# An antibody Fv against a phage tail assembly protein

A loop proline, flanked by a lysine and an aspartate, marks this largely helical site on a phage tail assembly protein from Actinomycetes. All structures and outcomes here come from computation, and no affinity has been measured.

Target sequence, possibly a single domain: MPEKTPQDRKAKDGGHRFTVGGKTYTLPAISEDAAAQIPGGYMYDAAMKPDDDMAQLRLAFATLEAAKPSPAALTALKSLPAPQMLEVIGAWMGESSGSSD

Starting Fv: VH: EVKLEESGGGLVQPGGSMKLSCVASRFTYDENVMNWVRQSPEKGLEWVAQIQKLIKFEATHYAESVKGRFTISRDDSKSSVYLQMNNLRAEDTGIYYCTGPKMENWGQGTLVTVSA VL: DIVMTQAAPSVPVTPGESVSISCRSSKSLLYENGKSDLYWFLQRPGQSPQLLIYRASTRFSGVPDRFSGSGSGTAFTLRISRVEAEDVGVYYCMQSLEPLRTFGAGTKLELK

Backbone model:
């Protein structure tokens, strides 16, 4: 697998950064192995019902769990007001799809 | 509240091409799904296309009337969604809006006129 | 494609009256969650569409309670109690059961 070839990984390839209380935390990039563990039904439901908040949230939280963020990053994320927490998760999922710099 | 701004409309001849842009004021989870909807006096509101980012994939859907001629795309680094319109026909004339999955926020629209 | 039908192209009204606008779908819009995936929008003259009702009967935030939606399956009604001048415009229903969304042709609310 080409993505296992070592070199200096950029910060974006190493995850998505966010700030809580002046401190910076990182949500890890979603590996192929982690993505493979996400229930197919959650993917299907999210794709077929883009306006269903529960389907979208189930996919988002399953993806977060599969990525296995550090306890510190997860605690910081969960300390945010819900709209801000969802903004961070959304940006992370969008960037983790392979959009890199 | 997310603000949306469409641009790129104008006058074009039949058979021509045009690319529309939609800029969102911020990138949130809801913007993983974006739609284009158009409006004409003859047909009223008509959904045109949708793009959804699904982890490592993008899913796109198109109205049958535009399939093969229009392409929806996105650039998350610019909080932007695009609609590439090729082989334009008079029936494509209308105001084009971008909006999210629940269609709660709409921009002001951009006018596309396809006329000889 | 799911066809959405608004049989009345326009409805005249006197301010203070109540009116109903009908919408029918060619297929049941009932989803697995027990709700019908039916939206109502208002477009006032010169403005972009605005969401009024989703899931057939749930008012969007900030929409006055004189707007109410009802119906299920294939038949839906938007009721506007005590119509005001600002309610003038075109009302559209839309199905969201399938990713391929479709709108009704619209019903124009006009002051007499």
């Amino acid at each position: 697998m080409p993505e296992k070839t070592p070199q200096d990984r950029k910060a974006k390839d190493g995850g998505h950064r966010f700030t809580v209380g002046g401190k910076t935390y990182t949500l890890p990039a979603i590996s192929e192995d982690a993505a493979a563990q996400i229930p197919g039904g959650y993917m299907y439901d999210a794709a077929m019902k883009p306006d269903d908040d529960m389907a979208q949230l189930r996919l988002a939280f399953a993806t977060l769990e599969a990525a296995k963020p550090s306890p510190a990053a997860l605690t910081a994320l969960k300390s945010l007001p819900a709209p801000q927490m969802l903004e961070v998760i959304g940006a992370w999922m969008g960037e983790s799809s392979g959009s890199s710099d | 509240e997310v603000k949306l701004e469409e641009s790129g409309g104008g006058l074009v001849q039949p058979g021509g091409s045009m690319k529309l842009s939609c800029v969102a004021s911020r990138f949130t989870y809801d913007e993983n799904v974006m739609n284009w909807v158009r409006q004409s006096p003859e047909k009223g509101l008509e959904w045109v296309a949708q793009i959804q980012k699904l982890i490592k994939f993008e899913a796109t859907h198109y109205a049958e009337s535009v399939k093969g001629r229009f392409t929806i795309s996105r650039d998350d680094s610019k909080s932007s969604v695009y609609l590439q319109m090729n082989n334009l026909r008079a029936e494509d004339t209308g105001i084009y809006y971008c909006t999210g999955p629940k269609m709660e926020n709409w921009g002001q629209g951009t006018l596309v006129t396809v006329s000889a | 494609d799911i066809v959405m039908t608004q049989a009345a192209p326009s409805v005249p009204v006197t301010p203070g009256e109540s009116v109903s606008i009908s919408c029918r779908s060619s297929k049941s819009l009932l989803y697995e969650n027990g709700k019908s995936d039916l939206y109502w929008f208002l477009q006032r003259p010169g403005q972009s569409p605005q969401l009024l009702i989703y899931r057939a009967s749930t008012r969007f935030s900030g929409v006055p309670d004189r707007f109410s939606g009802s119906g299920s399956g294939t038949a839906f009604t938007l009721r506007i109690s005590r119509v005001e001048a600002e309610d003038v415009g075109v009302y559209y229903c839309m199905q969201s059961l399938e990713p391929l969304r479709t709108f009704g042709a619209g019903t124009k609310l006009e002051l007499k």

HC and LC denote the antibody's heavy and light chains, and numbering is sequential along each chain. Initially, the LC meets target M48, K49 and D51, while the HC covers target P50 and reaches the neighboring helices. Each mutant is built on the running best and compared with it.

1. The first mutant combines HC Q52N, HC P101A and LC S96T. HC Q52 hydrogen-bonds to the target A46 backbone, HC P101 rests on target P50 and D51, and LC S96 bonds to target K49 and D51. Predicted binding is essentially unchanged, so the starting design stays. The asparagine and threonine preserve the hydrogen bonds, which may explain the tolerance, although the alanine gives up target P50.

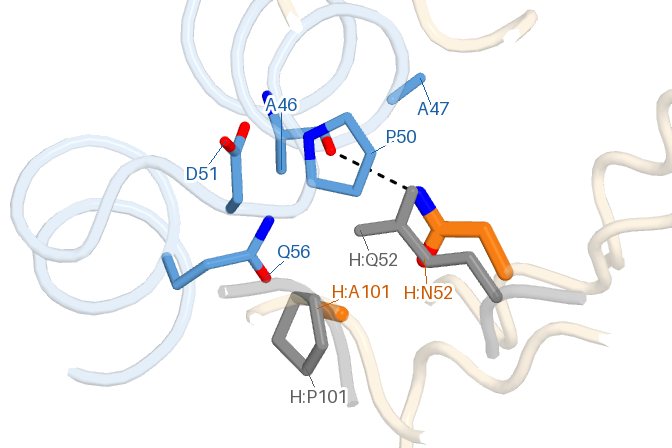
HC Q52N and P101A near target A46, P50 and D51, with old side chains gray, new ones orange and target residues blue. Dashes in these pictures mark polar contacts in a single prediction; only those that persist from model to model count as bonds in the text.

2. HC K53R replaces a CDR-H2 lysine that lies against target G94 and S97 and bonds to the G94 backbone. Predicted binding is greatly improved, and this becomes the running best. The arginine keeps only the S97 contact, while HC R26, HC D76 and LC P99 gain packing on target E87, G94 and P50, respectively. The interface may settle better overall, but the arginine's own contacts do not explain the gain.

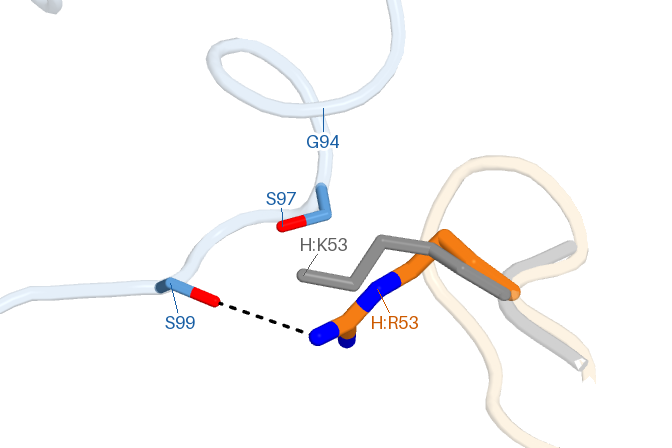
HC K53R beside target G94, S97 and S99.

3. HC K56F puts a ring where a lysine touches target I30 and E32 and bonds to the I30 backbone. The result is about unchanged predicted binding, and the lysine stays. Phenylalanine loses the bond but adds target A35, while HC L54 and I55 each shed a contact. Gains and losses plausibly cancel.

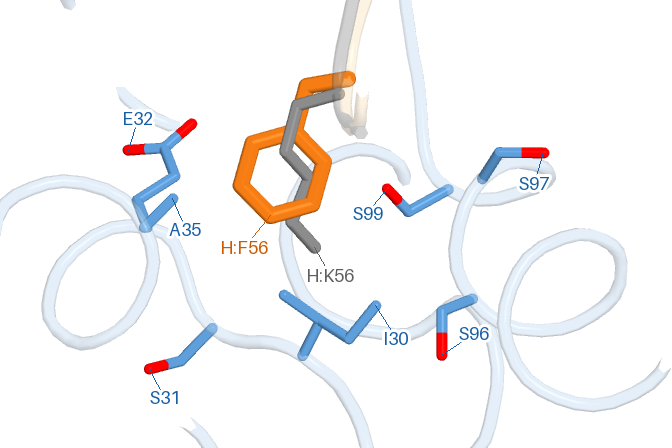
HC K56F near target I30, E32 and A35.

4. HC N32Y enlarges a CDR-H1 residue that only grazes target M93. Predicted binding is sharply reduced. The tyrosine packs on target M93 and G94 and bonds to their backbones and that of G90, but HC R26 loses its packing on target E87, and LC P99 on P50. With these neighbors, accommodating the ring may cost more than its contacts return.

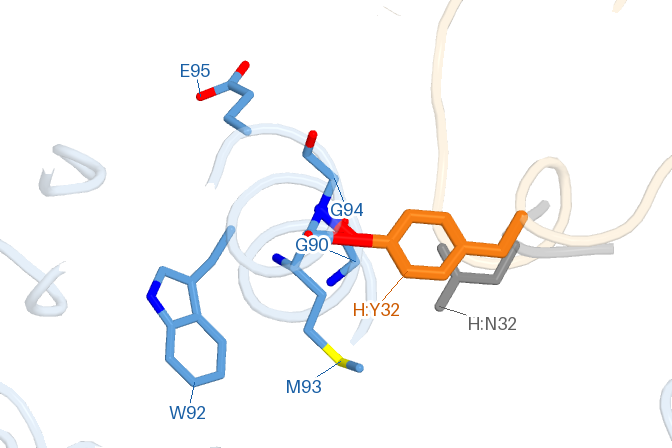
HC N32Y alongside target G90, M93 and G94.

5. HC K56R revisits the lysine on target I30 and E32, this time keeping its charge. Predicted binding is again practically unchanged, and the mutation is set aside. Arginine retains the backbone bond without the packing, and HC R53 and I55 gain bonds to target S97. The position seems to accept quite different large side chains.

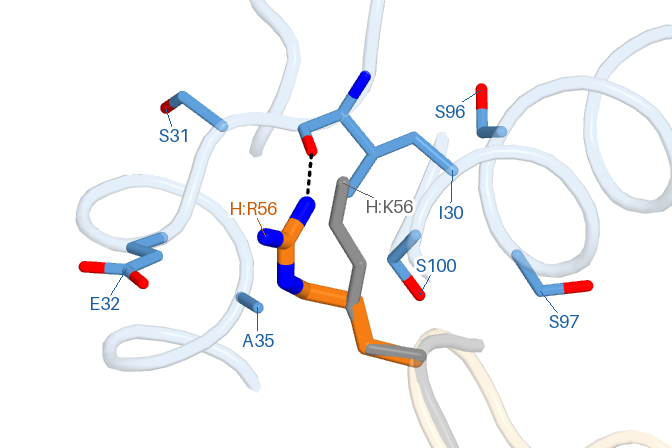
HC K56R near target I30, E32 and S97.

6. LC P99G removes the CDR-L3 proline ring that sits against target M48 and P50. This leaves predicted binding greatly reduced. Glycine hardly reaches either residue, and LC S96 and L97 lose their backbone bonds to target K49. Proline probably both supplies a nonpolar surface and holds the loop in shape for those bonds.

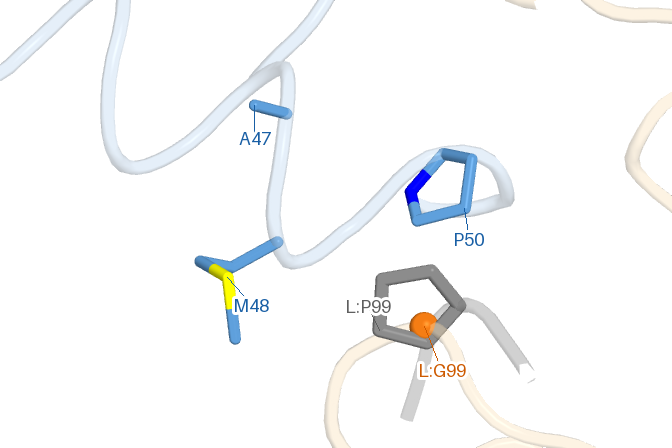
LC P99G opposite target M48 and P50.

7. LC Y31M exchanges the CDR-L1 tyrosine lying against target K49 for a flexible side chain. Predicted binding is strongly reduced. The model yields no reliable placement, so the new contacts are unknown. One possibility is that methionine cannot replace a flat aromatic face as a support for lysine.

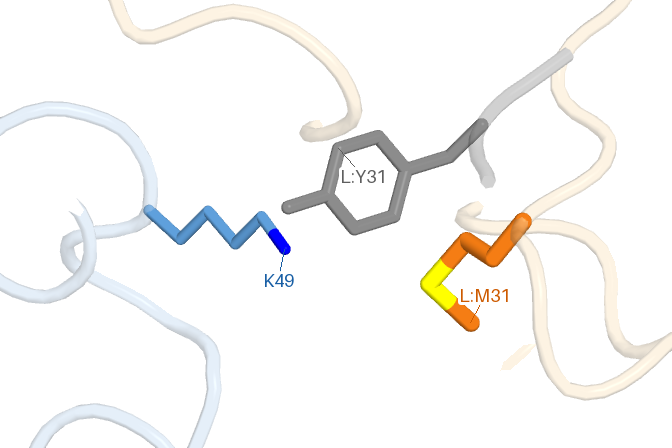
LC Y31M and target K49.

8. The next mutant carries HC T28R, LC L97Y and LC P99L. HC T28 touches target E87, the LC L97 backbone bonds to target K49, and LC P99 covers target M48 and P50. Together they leave predicted binding much reduced. The arginine only skims E87, the tyrosine finds no stable partner, and the leucine keeps P50 alone. Target K49 also loses LC Y31 and its salt bridge with LC D37. That disruption is a likely cause, though no single mutation can be blamed.

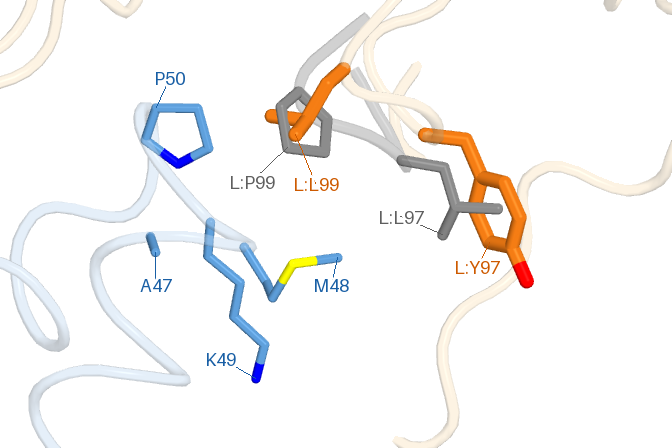
LC P99L and L97Y facing target M48, K49 and P50.

9. HC R53L substitutes a shorter, nonpolar residue for the arginine on target S97. Predicted binding is reduced, so arginine remains. Leucine merely brushes target M93, G94 and S97, and CDR-L3 loses contacts with target K49 and P50. Reach may matter, but since lysine also trails arginine, the broad guanidinium group may contribute too.

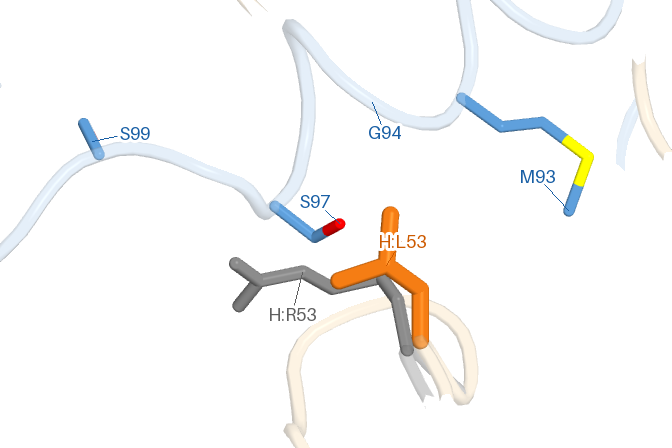
HC R53L near target M93, G94 and S97.

10. LC Y31T tries a small polar residue in place of the ring on target K49. Here too, predicted binding is reduced. Threonine makes no lasting contact, and the LC S96 backbone bond to target K49 disappears. Both substitutions at this position suggest that the ring helps position the lysine.

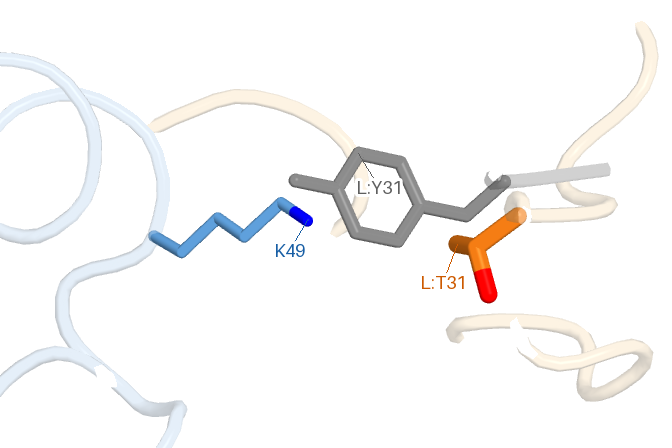
LC Y31T next to target K49.

11. HC N32Y returns, accompanied by HC V33A and I55V. HC N32 grazes target M93, HC V33 packs on target P50, and HC I55 nestles among target I30, I38, M43, L59 and T63. Predicted binding is improved, and all three are carried forward. The tyrosine now faces a different patch, packing on target P50, D51 and Q56 and hydrogen-bonding to D53. The alanine hardly touches P50, and the valine keeps the hydrophobic contacts but loses T63. The smaller residues may let the ring settle differently than it does in mutant 4, though their separate contributions are unknown.

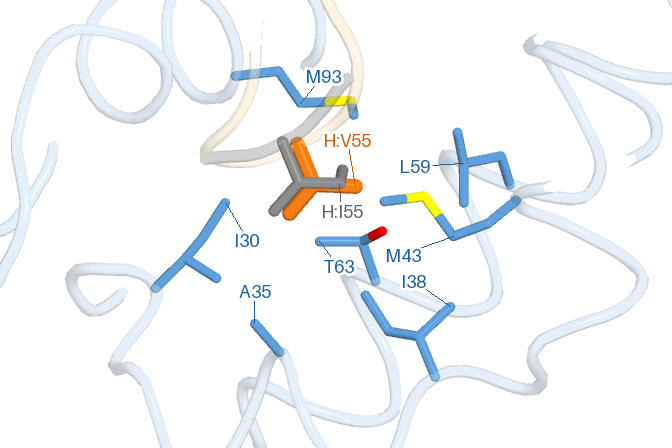
HC I55V among target I30, I38, M43, L59 and T63.

12. HC Y29W alters a CDR-H1 tyrosine that contacts target Q56, L57, A60, L86, I89 and G90 and bonds to the backbones of the first two. With improved predicted binding, the mutant takes over as the running best. Tryptophan touches only target Q56, L57 and L86, without those bonds, while HC R53 shifts from target S97 onto G90 and G94. The broad indole may suit the two leucines, or the gain may lie in the repositioned arginine.

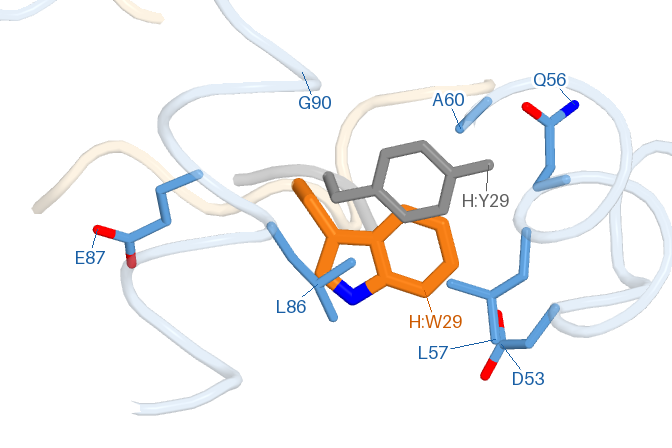
HC Y29W beside target Q56, L57 and L86.

13. HC E58I replaces the CDR-H2 glutamate resting on target S97 and G98. Predicted binding is reduced. Isoleucine makes no persistent contact, and HC R53 returns to target S97 at the expense of G90. In this setting, a branched hydrophobic residue seems a poorer match for the small, polar surface.

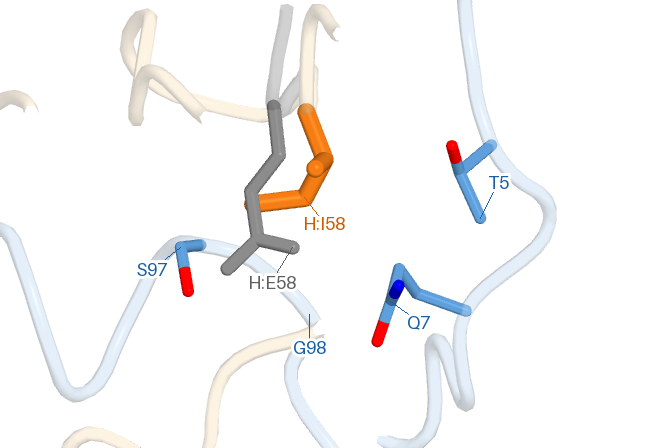
HC E58I near target S97 and G98.

14. HC F57V shrinks a residue that by now only brushes target S97. Predicted binding is effectively unchanged, and phenylalanine is retained. Valine makes the same faint contact, while the HC Q52 hydrogen bond moves from the backbone of target A47 to A46. The ring apparently contributes little here.

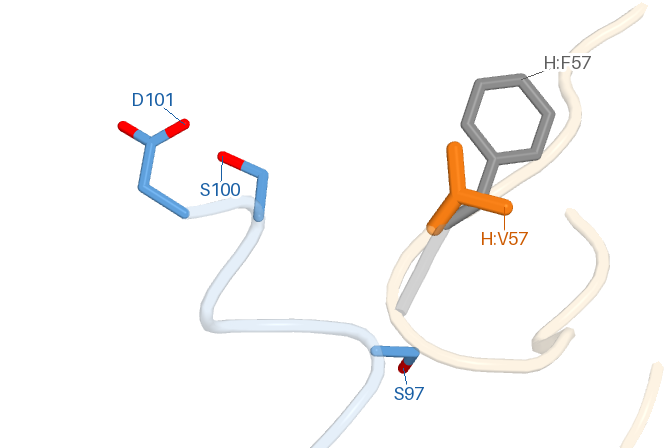
HC F57V near target S97 and S100.

15. This mutant joins HC E58I with HC E31M and LC D37N, removing three negative charges. HC E31 has no regular partner, HC E58 touches target S97 and G98, and LC D37 forms a salt bridge with target K49. Predicted binding comes out roughly unchanged, so none is adopted. The salt bridge is gone and methionine makes no stable contact, but isoleucine now touches target S97, as do new backbone bonds from HC L54 and K56. These may offset the losses, as might lower charge repulsion from this acidic site.

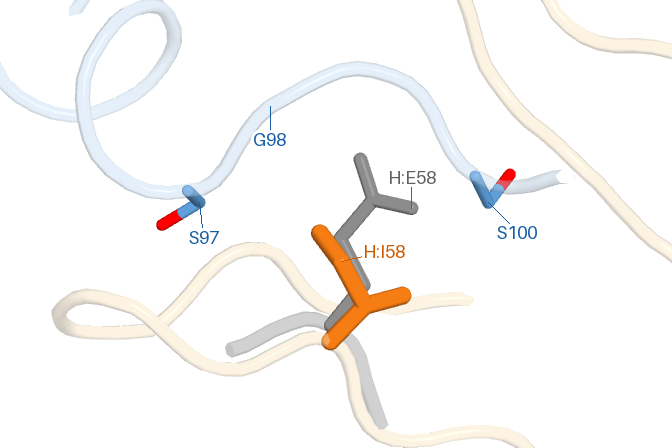
HC E58I beside target S97, G98 and S100.

16. LC D37N, on its own, neutralizes the salt-bridge partner of target K49. Predicted binding is reduced. Asparagine only grazes target D51, and several HC packing contacts lapse, despite new hydrogen bonds elsewhere. The charge pair probably matters, and the neutral result of mutant 15 suggests that these mutations do not simply add up.

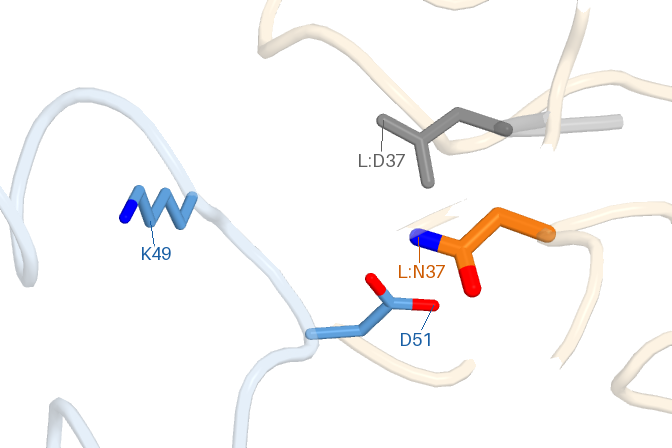
LC D37N near target K49 and D51.

The overall best is mutant 12, carrying HC Y29W, N32Y, V33A, K53R and I55V. Its interface is modelled with confidence, and its predicted binding is greatly improved over the start.

Final Fv: VH: EVKLEESGGGLVQPGGSMKLSCVASRFTWDEYAMNWVRQSPEKGLEWVAQIQRLVKFEATHYAESVKGRFTISRDDSKSSVYLQMNNLRAEDTGIYYCTGPKMENWGQGTLVTVSA VL: DIVMTQAAPSVPVTPGESVSISCRSSKSLLYENGKSDLYWFLQRPGQSPQLLIYRASTRFSGVPDRFSGSGSGTAFTLRISRVEAEDVGVYYCMQSLEPLRTFGAGTKLELK

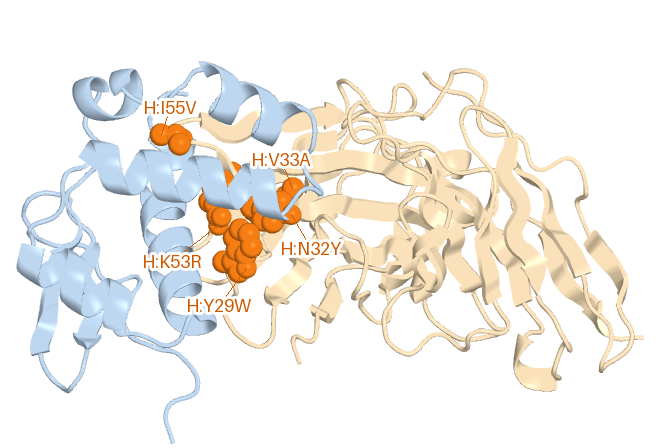
The final complex, with the target pale blue, the Fv pale orange and side chains that differ from the start as orange spheres.

The predictions favor a close, chemically matched grip on target M48 through D53. Target K49 takes an aromatic ring at LC 31, a carboxylate at LC 37 and backbone bonds from LC S96 and L97, with proline at LC 99 covering target M48 and P50. Target D51 and D53 pair with the positive charges of LC R101 and HC K102, respectively, and D51 also bonds to LC Y39 and S96.

On the helices, the models favor tryptophan at HC 29 against target L57 and L86, arginine at HC 53 by target G90 to G94, and aliphatic residues at HC 54 and 55 around target M43. Glutamate suits HC 58, while HC 56 and 57 tolerate the alternatives tried. Tyrosine at HC 32 is favored only in the company of the smaller residues at HC 33 and 55. Avoid stripping target K49 of its partners, loosening CDR-L3, or assuming that extra contacts mean better predicted binding.